The target is a response regulator receiver protein from Myxococcota.

Target sequence: MTDACDRLVMIVEDDRDVRELLAELVADEGFCTLAAANGREALDLLEQAKVDGLPCVILLDILMPIVDGWQFRAMQENDATLAGIPVVVLSAHADGPTAAQRMRAAGFVRKPVDLDTLLDVIRDHC

Starting binder sequence: MSERERRIEELLEGFRKADPDKAADYMLEIQANLWALEEEGKIKAALSLLEKYIEIHKEQLKKAKEKRAKKYIEYYIAEAEVFEERLRAQ

All structures and outcomes described here are computed predictions, not experimental measurements.

The first design mutates binder Gln31 to Tyr and Lys71 to Trp. Gln31, in helix 2, rests on target Pro112, while Lys71, in helix 4, lies against target Leu25 and forms a salt bridge with Asp28. In predicted binding, the pair makes the binder far inferior to the starting design, which remains the running best. Tyr31 keeps the proline contact. Trp71 hydrogen-bonds to target Glu24 but cannot form the salt bridge, and binder Tyr75 loses its packing on target Leu21 and Leu25. The bulky indole may be displacing its neighbor.

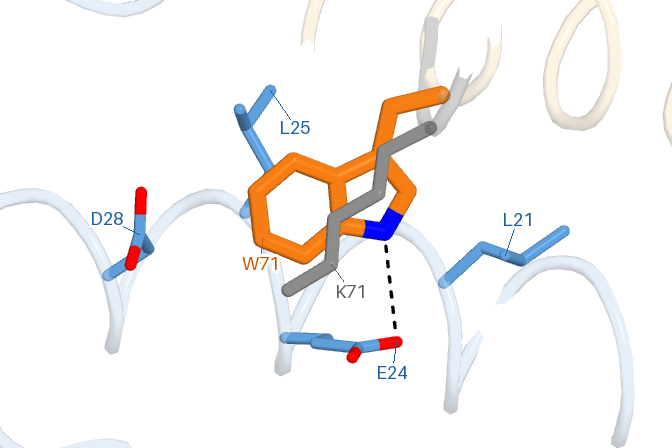
Binder Lys71 to Trp, with the old side chain in gray, the new one in orange, and target Leu21, Glu24, Leu25 and Asp28 in blue. The close-ups each come from a single predicted structure, whose polar contacts are dashed; the text goes by what most predictions agree on, which may be fewer bonds.

The next design changes binder Trp35 to Gln and Ala78 to Val. Trp35, in helix 2, covers target loop residues Ala92 and His93, and Ala78, in helix 4, sits against target Asp17 and Val18. What these mutations do is reduce predicted binding. Gln35 trades ring packing for a hydrogen bond to the backbone of target Ala92. Val78 reaches target Leu21, but binder Glu74 loses that residue and binder Tyr75 loses target Val113. Either mutation could be responsible.

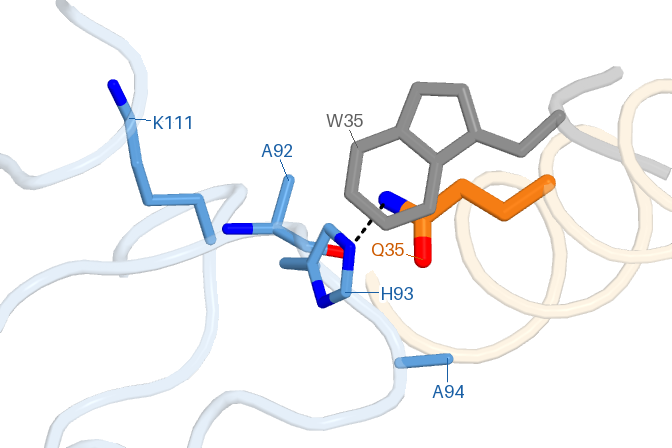
Binder Trp35 to Gln, beside target Ala92, His93, Ala94 and Lys111.

Binder Lys71 to Arg is now paired with Glu79 to Tyr. Lys71 bridges to target Asp28, and Glu79, also in helix 4, touches target Val18 and pairs with the charge of Lys111. The combination is predicted to disfavor complex formation. Arg71 bridges to both target Glu24 and Asp28, while Tyr79 contacts target Leu63, Lys111 and Pro112. Since arginine preserves its charge pairing, the missing salt bridge at position 79 is the likelier cost.

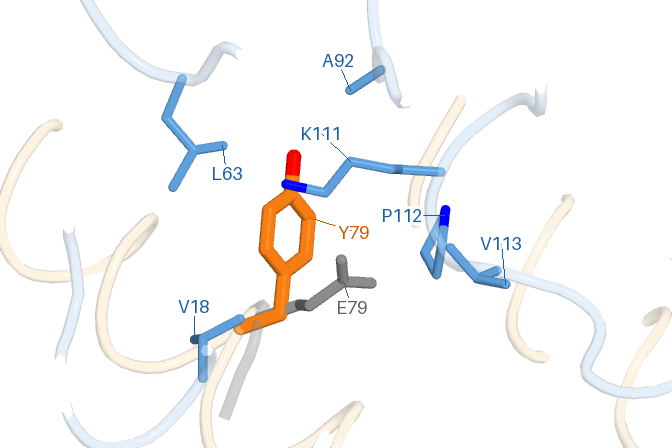
Binder Glu79 to Tyr, among target Val18, Leu63, Lys111 and Pro112.

Another design mutates binder Glu74 to Tyr and Ala78 to Ile. These residues lie a turn apart in helix 4, the first against target Leu21 and the second against target Asp17 and Val18. In brief, the prediction is much worse. The binder can no longer be placed reliably, so no new contacts can be read. A branched side chain may be too large for the space alanine occupies.

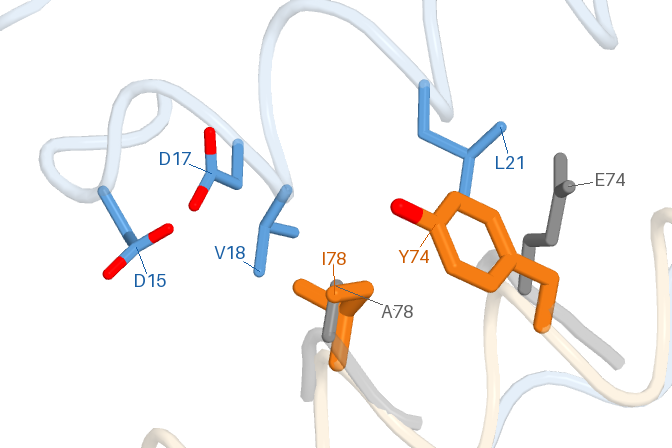
Binder Ala78 to Ile and Glu74 to Tyr, with target Asp15, Asp17, Val18 and Leu21.

The following design combines binder Trp35 to Gln, Glu66 to Asp and Glu79 to Met. Trp35 lies on target Ala92 and His93, loop residue Glu66 has no lasting target contact, and Glu79 bridges to target Lys111. As a partner for the target, this binder is predicted to be inferior to the running best. Gln35 only grazes target Ala92, and Asp66 still has no regular partner. Met79 touches target Val18, Lys111 and Pro112, but nonpolar contact may be a poor substitute for the charge pair.

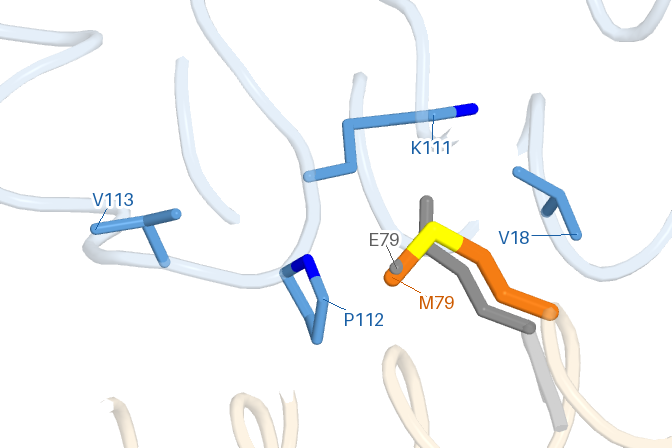
Binder Glu79 to Met, near target Val18, Lys111, Pro112 and Val113.

In helix 2, binder Trp35 to Val is tried with Glu39 to Tyr. Trp35 contacts target Ala92 and His93, whereas Glu39 just brushes His93. The effect is to reduce predicted binding sharply. No dependable bound arrangement emerges, which leaves the cause open. Valine offers neither a broad ring nor a hydrogen-bonding side chain, and the new tyrosine may crowd the target loop.

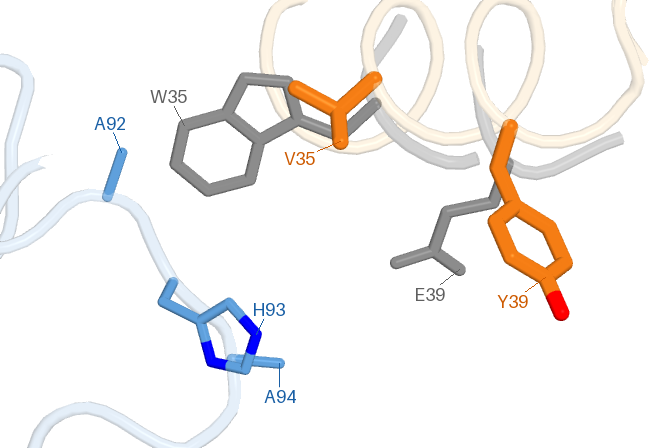
Binder Trp35 to Val and Glu39 to Tyr, with target Ala92, His93 and Ala94.

Next come binder Lys71 to Tyr and Tyr72 to Phe in helix 4. Both original residues touch target Leu25, with Lys71 also bridging to target Asp28 and Tyr72 reaching target Leu115. The pair is expected to strongly disfavor complex formation. The binder's position becomes uncertain, so contacts cannot explain the result. A positive charge and a hydroxyl group are removed from their sites, and either could matter.

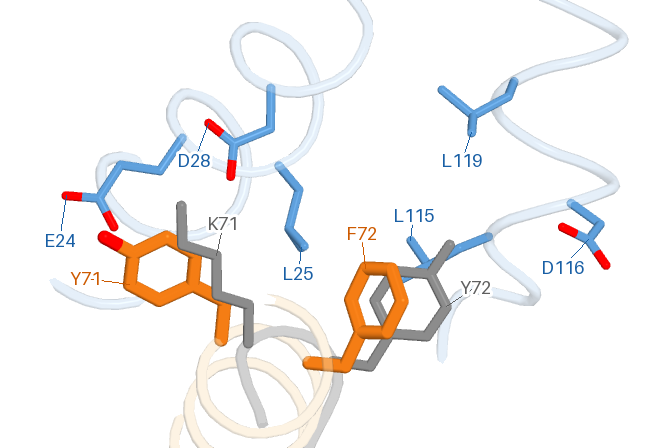
Binder Tyr72 to Phe and Lys71 to Tyr, with target Glu24, Leu25, Asp28 and Leu115.

A further design mutates binder Glu74 to Tyr, Ala78 to Phe and Val82 to Tyr. The original residues form a stripe along helix 4 that meets target Leu21, Val18, Asp17 and Asp15. Put briefly, the computed result is far worse. No trustworthy binding geometry is found. Three aromatic rings probably overfill this face, consistent with the losses in both earlier designs that enlarge Ala78.

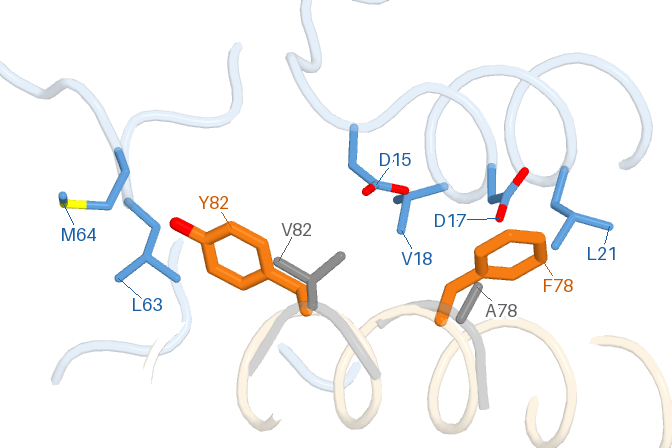
Binder Ala78 to Phe and Val82 to Tyr, laid onto the earlier design's pose, with target Asp15, Asp17, Val18 and Leu21.

Binder Trp35 to Ile, Arg68 to Lys and Glu79 to Phe are made together. Trp35 rests on target Ala92 and His93, Arg68 in helix 4 bridges to target Glu29 and Asp116, and Glu79 bridges to target Lys111. In modelled binding, the design is far inferior to the running best. Its placement is too doubtful to assign contacts, although the loss fits the other designs that remove the charge at position 79.

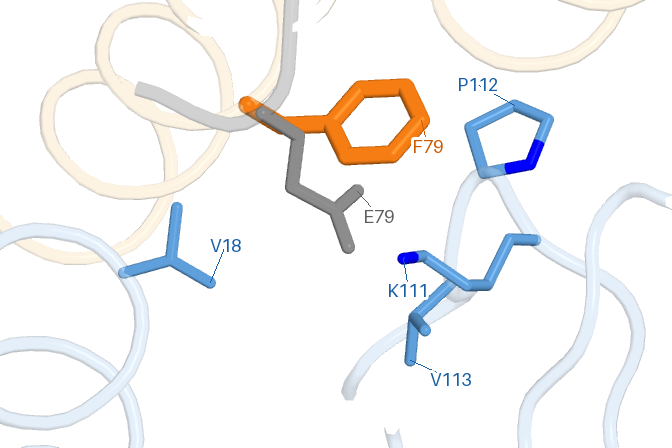
Binder Glu79 to Phe, with target Val18, Lys111, Pro112 and Val113.

Still built on the starting sequence, the next design changes binder Arg68 to Lys and Glu74 to Arg. Arg68 pairs with target Glu29 and Asp116, and Glu74 leans on target Leu21. What the mutations do is boost predicted binding, and both are carried forward in the new running best. Lys68 keeps only the bridge to Glu29, and Arg74 still leans on Leu21, so the contacts do not explain the gain. Replacing an acid with a base may suit a target helix bearing Asp17, Glu24 and Asp28.

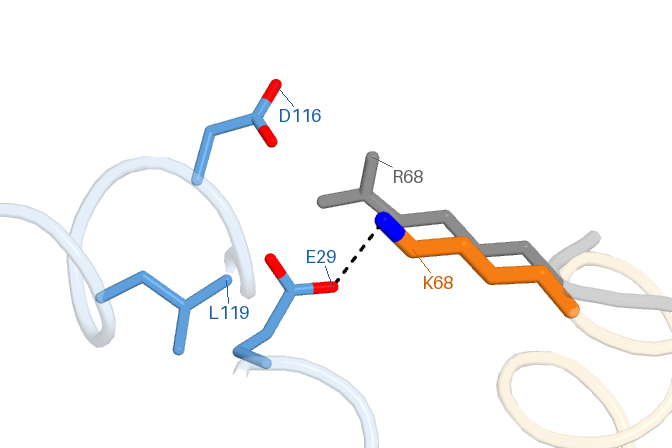
Binder Arg68 to Lys, near target Glu29, Asp116 and Leu119.

On this background, binder Lys68 to Tyr accompanies Lys71 to Ala. The lysines bridge to target Glu29 and Asp28, respectively. The mutations are predicted to weigh heavily against complex formation. Tyr68 meets target Leu115, Ala71 scarcely reaches target Leu25, and binder Tyr75 exchanges target Val18 for Pro112. The extra packing, here and elsewhere, apparently cannot replace the lost salt bridges.

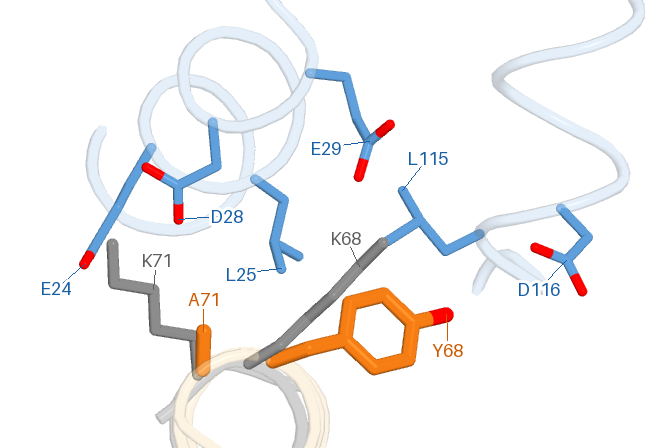
Binder Lys71 to Ala and Lys68 to Tyr, with target Leu25, Asp28, Glu29 and Leu115.

Another design mutates binder Lys68 to Glu and Glu79 to Val, altering the partners of target Glu29 and Lys111. In short, the prediction is much worse. Glu68 brings a negative charge close to target Asp28, while Val79 touches target Val18 and Lys111 without a salt bridge. Repulsion probably compounds the loss of both charge pairs.

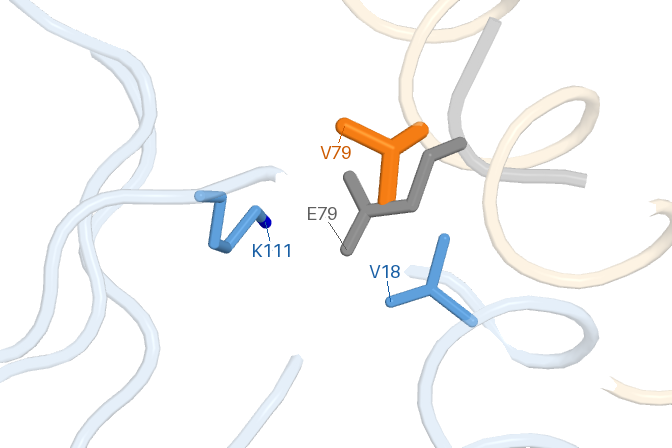
Binder Glu79 to Val, beside target Val18 and Lys111.

Binder Met27 to Trp and Gln31 to Tyr alter two helix 2 residues that both rest on target Pro112. In predicted binding, the design is about on par with the running best, and it is not carried forward. Both rings contact the proline, but binder Tyr76 no longer does, so one contact may simply replace another. The tolerance of Tyr31 here points toward Trp71 as the problem in the first design.

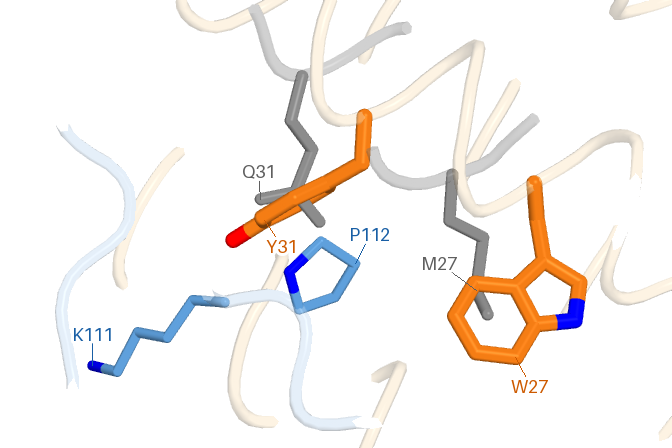
Binder Gln31 to Tyr and Met27 to Trp, with target Lys111 and Pro112.

The next design changes binder Trp35 to Ile and Tyr75 to Ile. Trp35 covers target Ala92 and His93, and Tyr75, in helix 4, nestles among target Val18, Leu21, Leu22, Leu25 and Val113. The effect is to lower predicted binding. Ile35 hardly reaches His93, Ile75 retains only Leu21 and Leu25, and binder Ala78 loses its packing. Isoleucine seems too short to span the hydrophobic patch as tyrosine does, though position 35 may share the blame.

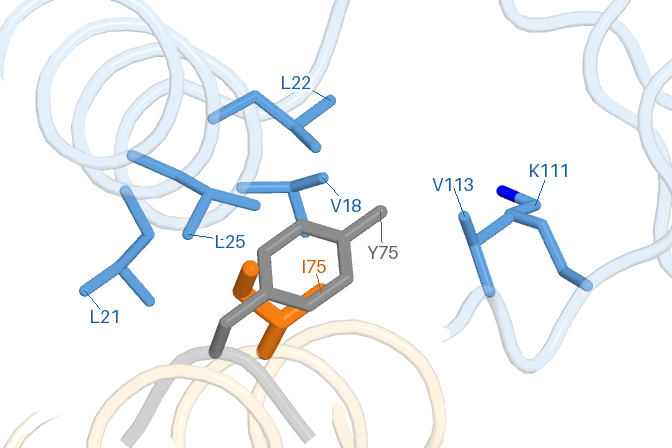
Binder Tyr75 to Ile, among target Val18, Leu21, Leu22, Leu25 and Val113.

Binder Leu28 to Ile, Trp35 to Gln and Tyr76 to Met are then combined. Leu28, in helix 2, touches target Arg110 and Pro112, and Trp35 lies on target Ala92 and His93. Tyr76, in helix 4, contacts target Pro112 and hydrogen-bonds to the Val113 backbone. The set is predicted to favor complex formation, and all three mutations enter the running best. Ile28 keeps Pro112, Gln35 bonds to the Ala92 backbone, and Met76 makes only light contact, while binder Tyr72 takes over the bond to Val113. Because Gln35 also appears in two unsuccessful designs, its value probably depends on the accompanying mutations.

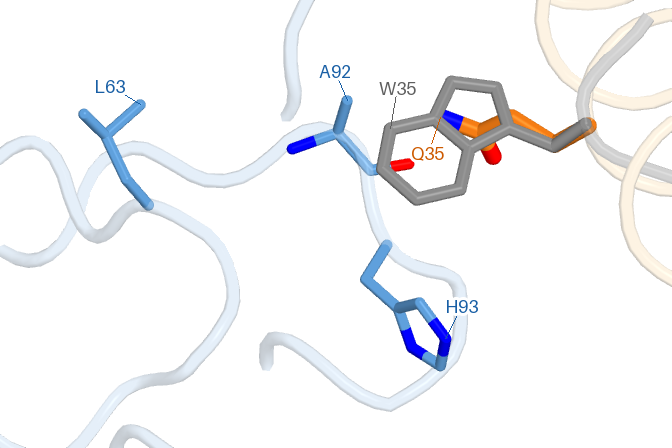
Binder Trp35 to Gln, with target Leu63, Ala92 and His93.

The following design mutates binder Ile28 to Leu and Lys68 to Arg. Ile28 touches target Pro112, and Lys68 pairs with target Glu29. In a word, the prediction is neutral, and the running best stands. Leu28 contacts target Arg110 instead, and Arg68 adds a bridge to target Asp116. Either basic residue appears to serve at position 68, so an extra salt bridge need not bring a gain.

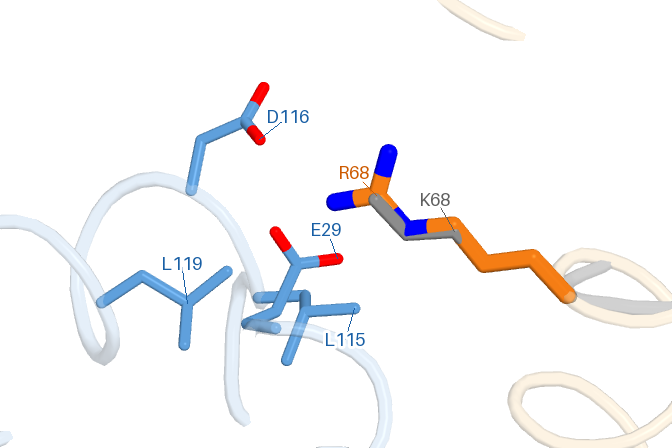
Binder Lys68 to Arg, near target Glu29, Leu115, Asp116 and Leu119.

Binder Ile28 to Leu is also tried with His57 to Leu. Ile28 rests on target Pro112, while His57, in helix 3, has no persistent contact with the target. In predicted binding, this design is superior to the running best and replaces it. Leu28 now meets target Asp114, and Leu57 stays out of the interface. Binder Gln35 gains a hydrogen bond to the backbone of target Lys111, and binder Tyr75 gains one to that of target Val113, along with packing on Pro112. Some packing on target Val18, Leu25 and Leu115 is lost. Leu57 may act indirectly by adjusting how the helices sit together, but neither mutation is tested alone.

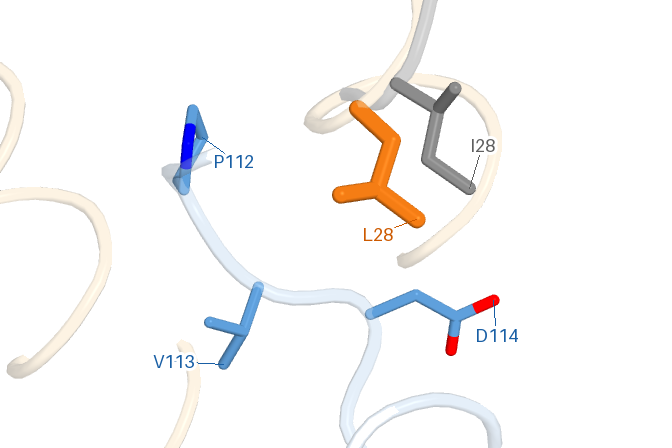
Binder Ile28 to Leu, with the old binder laid onto the new pose, beside target Pro112, Val113 and Asp114.

This last design is the best overall and is predicted to be far better than the start, with a confidently modelled interface. Its net mutations are Trp35 to Gln, His57 to Leu, Arg68 to Lys, Glu74 to Arg and Tyr76 to Met.

Final binder sequence: MSERERRIEELLEGFRKADPDKAADYMLEIQANLQALEEEGKIKAALSLLEKYIEILKEQLKKAKEKKAKKYIRYMIAEAEVFEERLRAQ

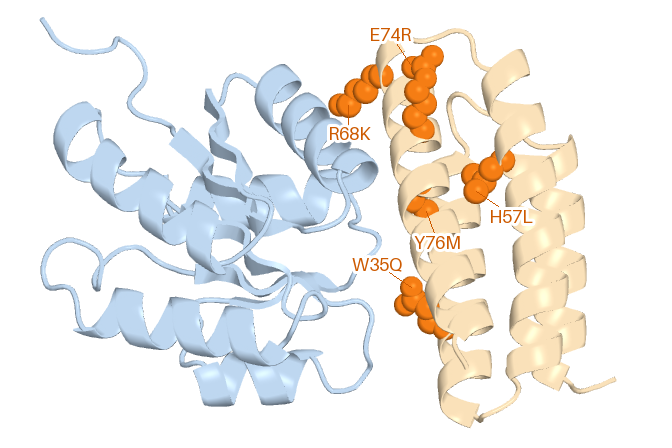
The whole final complex, with the target in pale blue, the binder in pale orange and the side chains that differ from the start as orange spheres.

The predictions favor a binder whose helix 4 matches the target's charges around a hydrophobic center, although each preference is inferred from combined mutations. Basic residues suit binder positions 68 and 71, opposite target Glu29 and Asp28, and probably position 74 as well, while Glu79 answers target Lys111. Between them, binder Tyr72 and Tyr75 hydrogen-bond to the backbone of target Val113, the Tyr75 ring covers target Leu25 and Pro112, and a small Ala78 fits against target Asp17 and Val18.

On helix 2, the predictions favor Leu28 and Gln31 against the target loop carrying Pro112 and Asp114, and Gln35 as a hydrogen-bond partner for the target backbone, at least alongside binder Met76 and Leu57. They disfavor designs that remove the charge at 68, 71 or 79, put an acid at 68, enlarge Ala78, shorten Tyr75, or place valine or isoleucine at 35.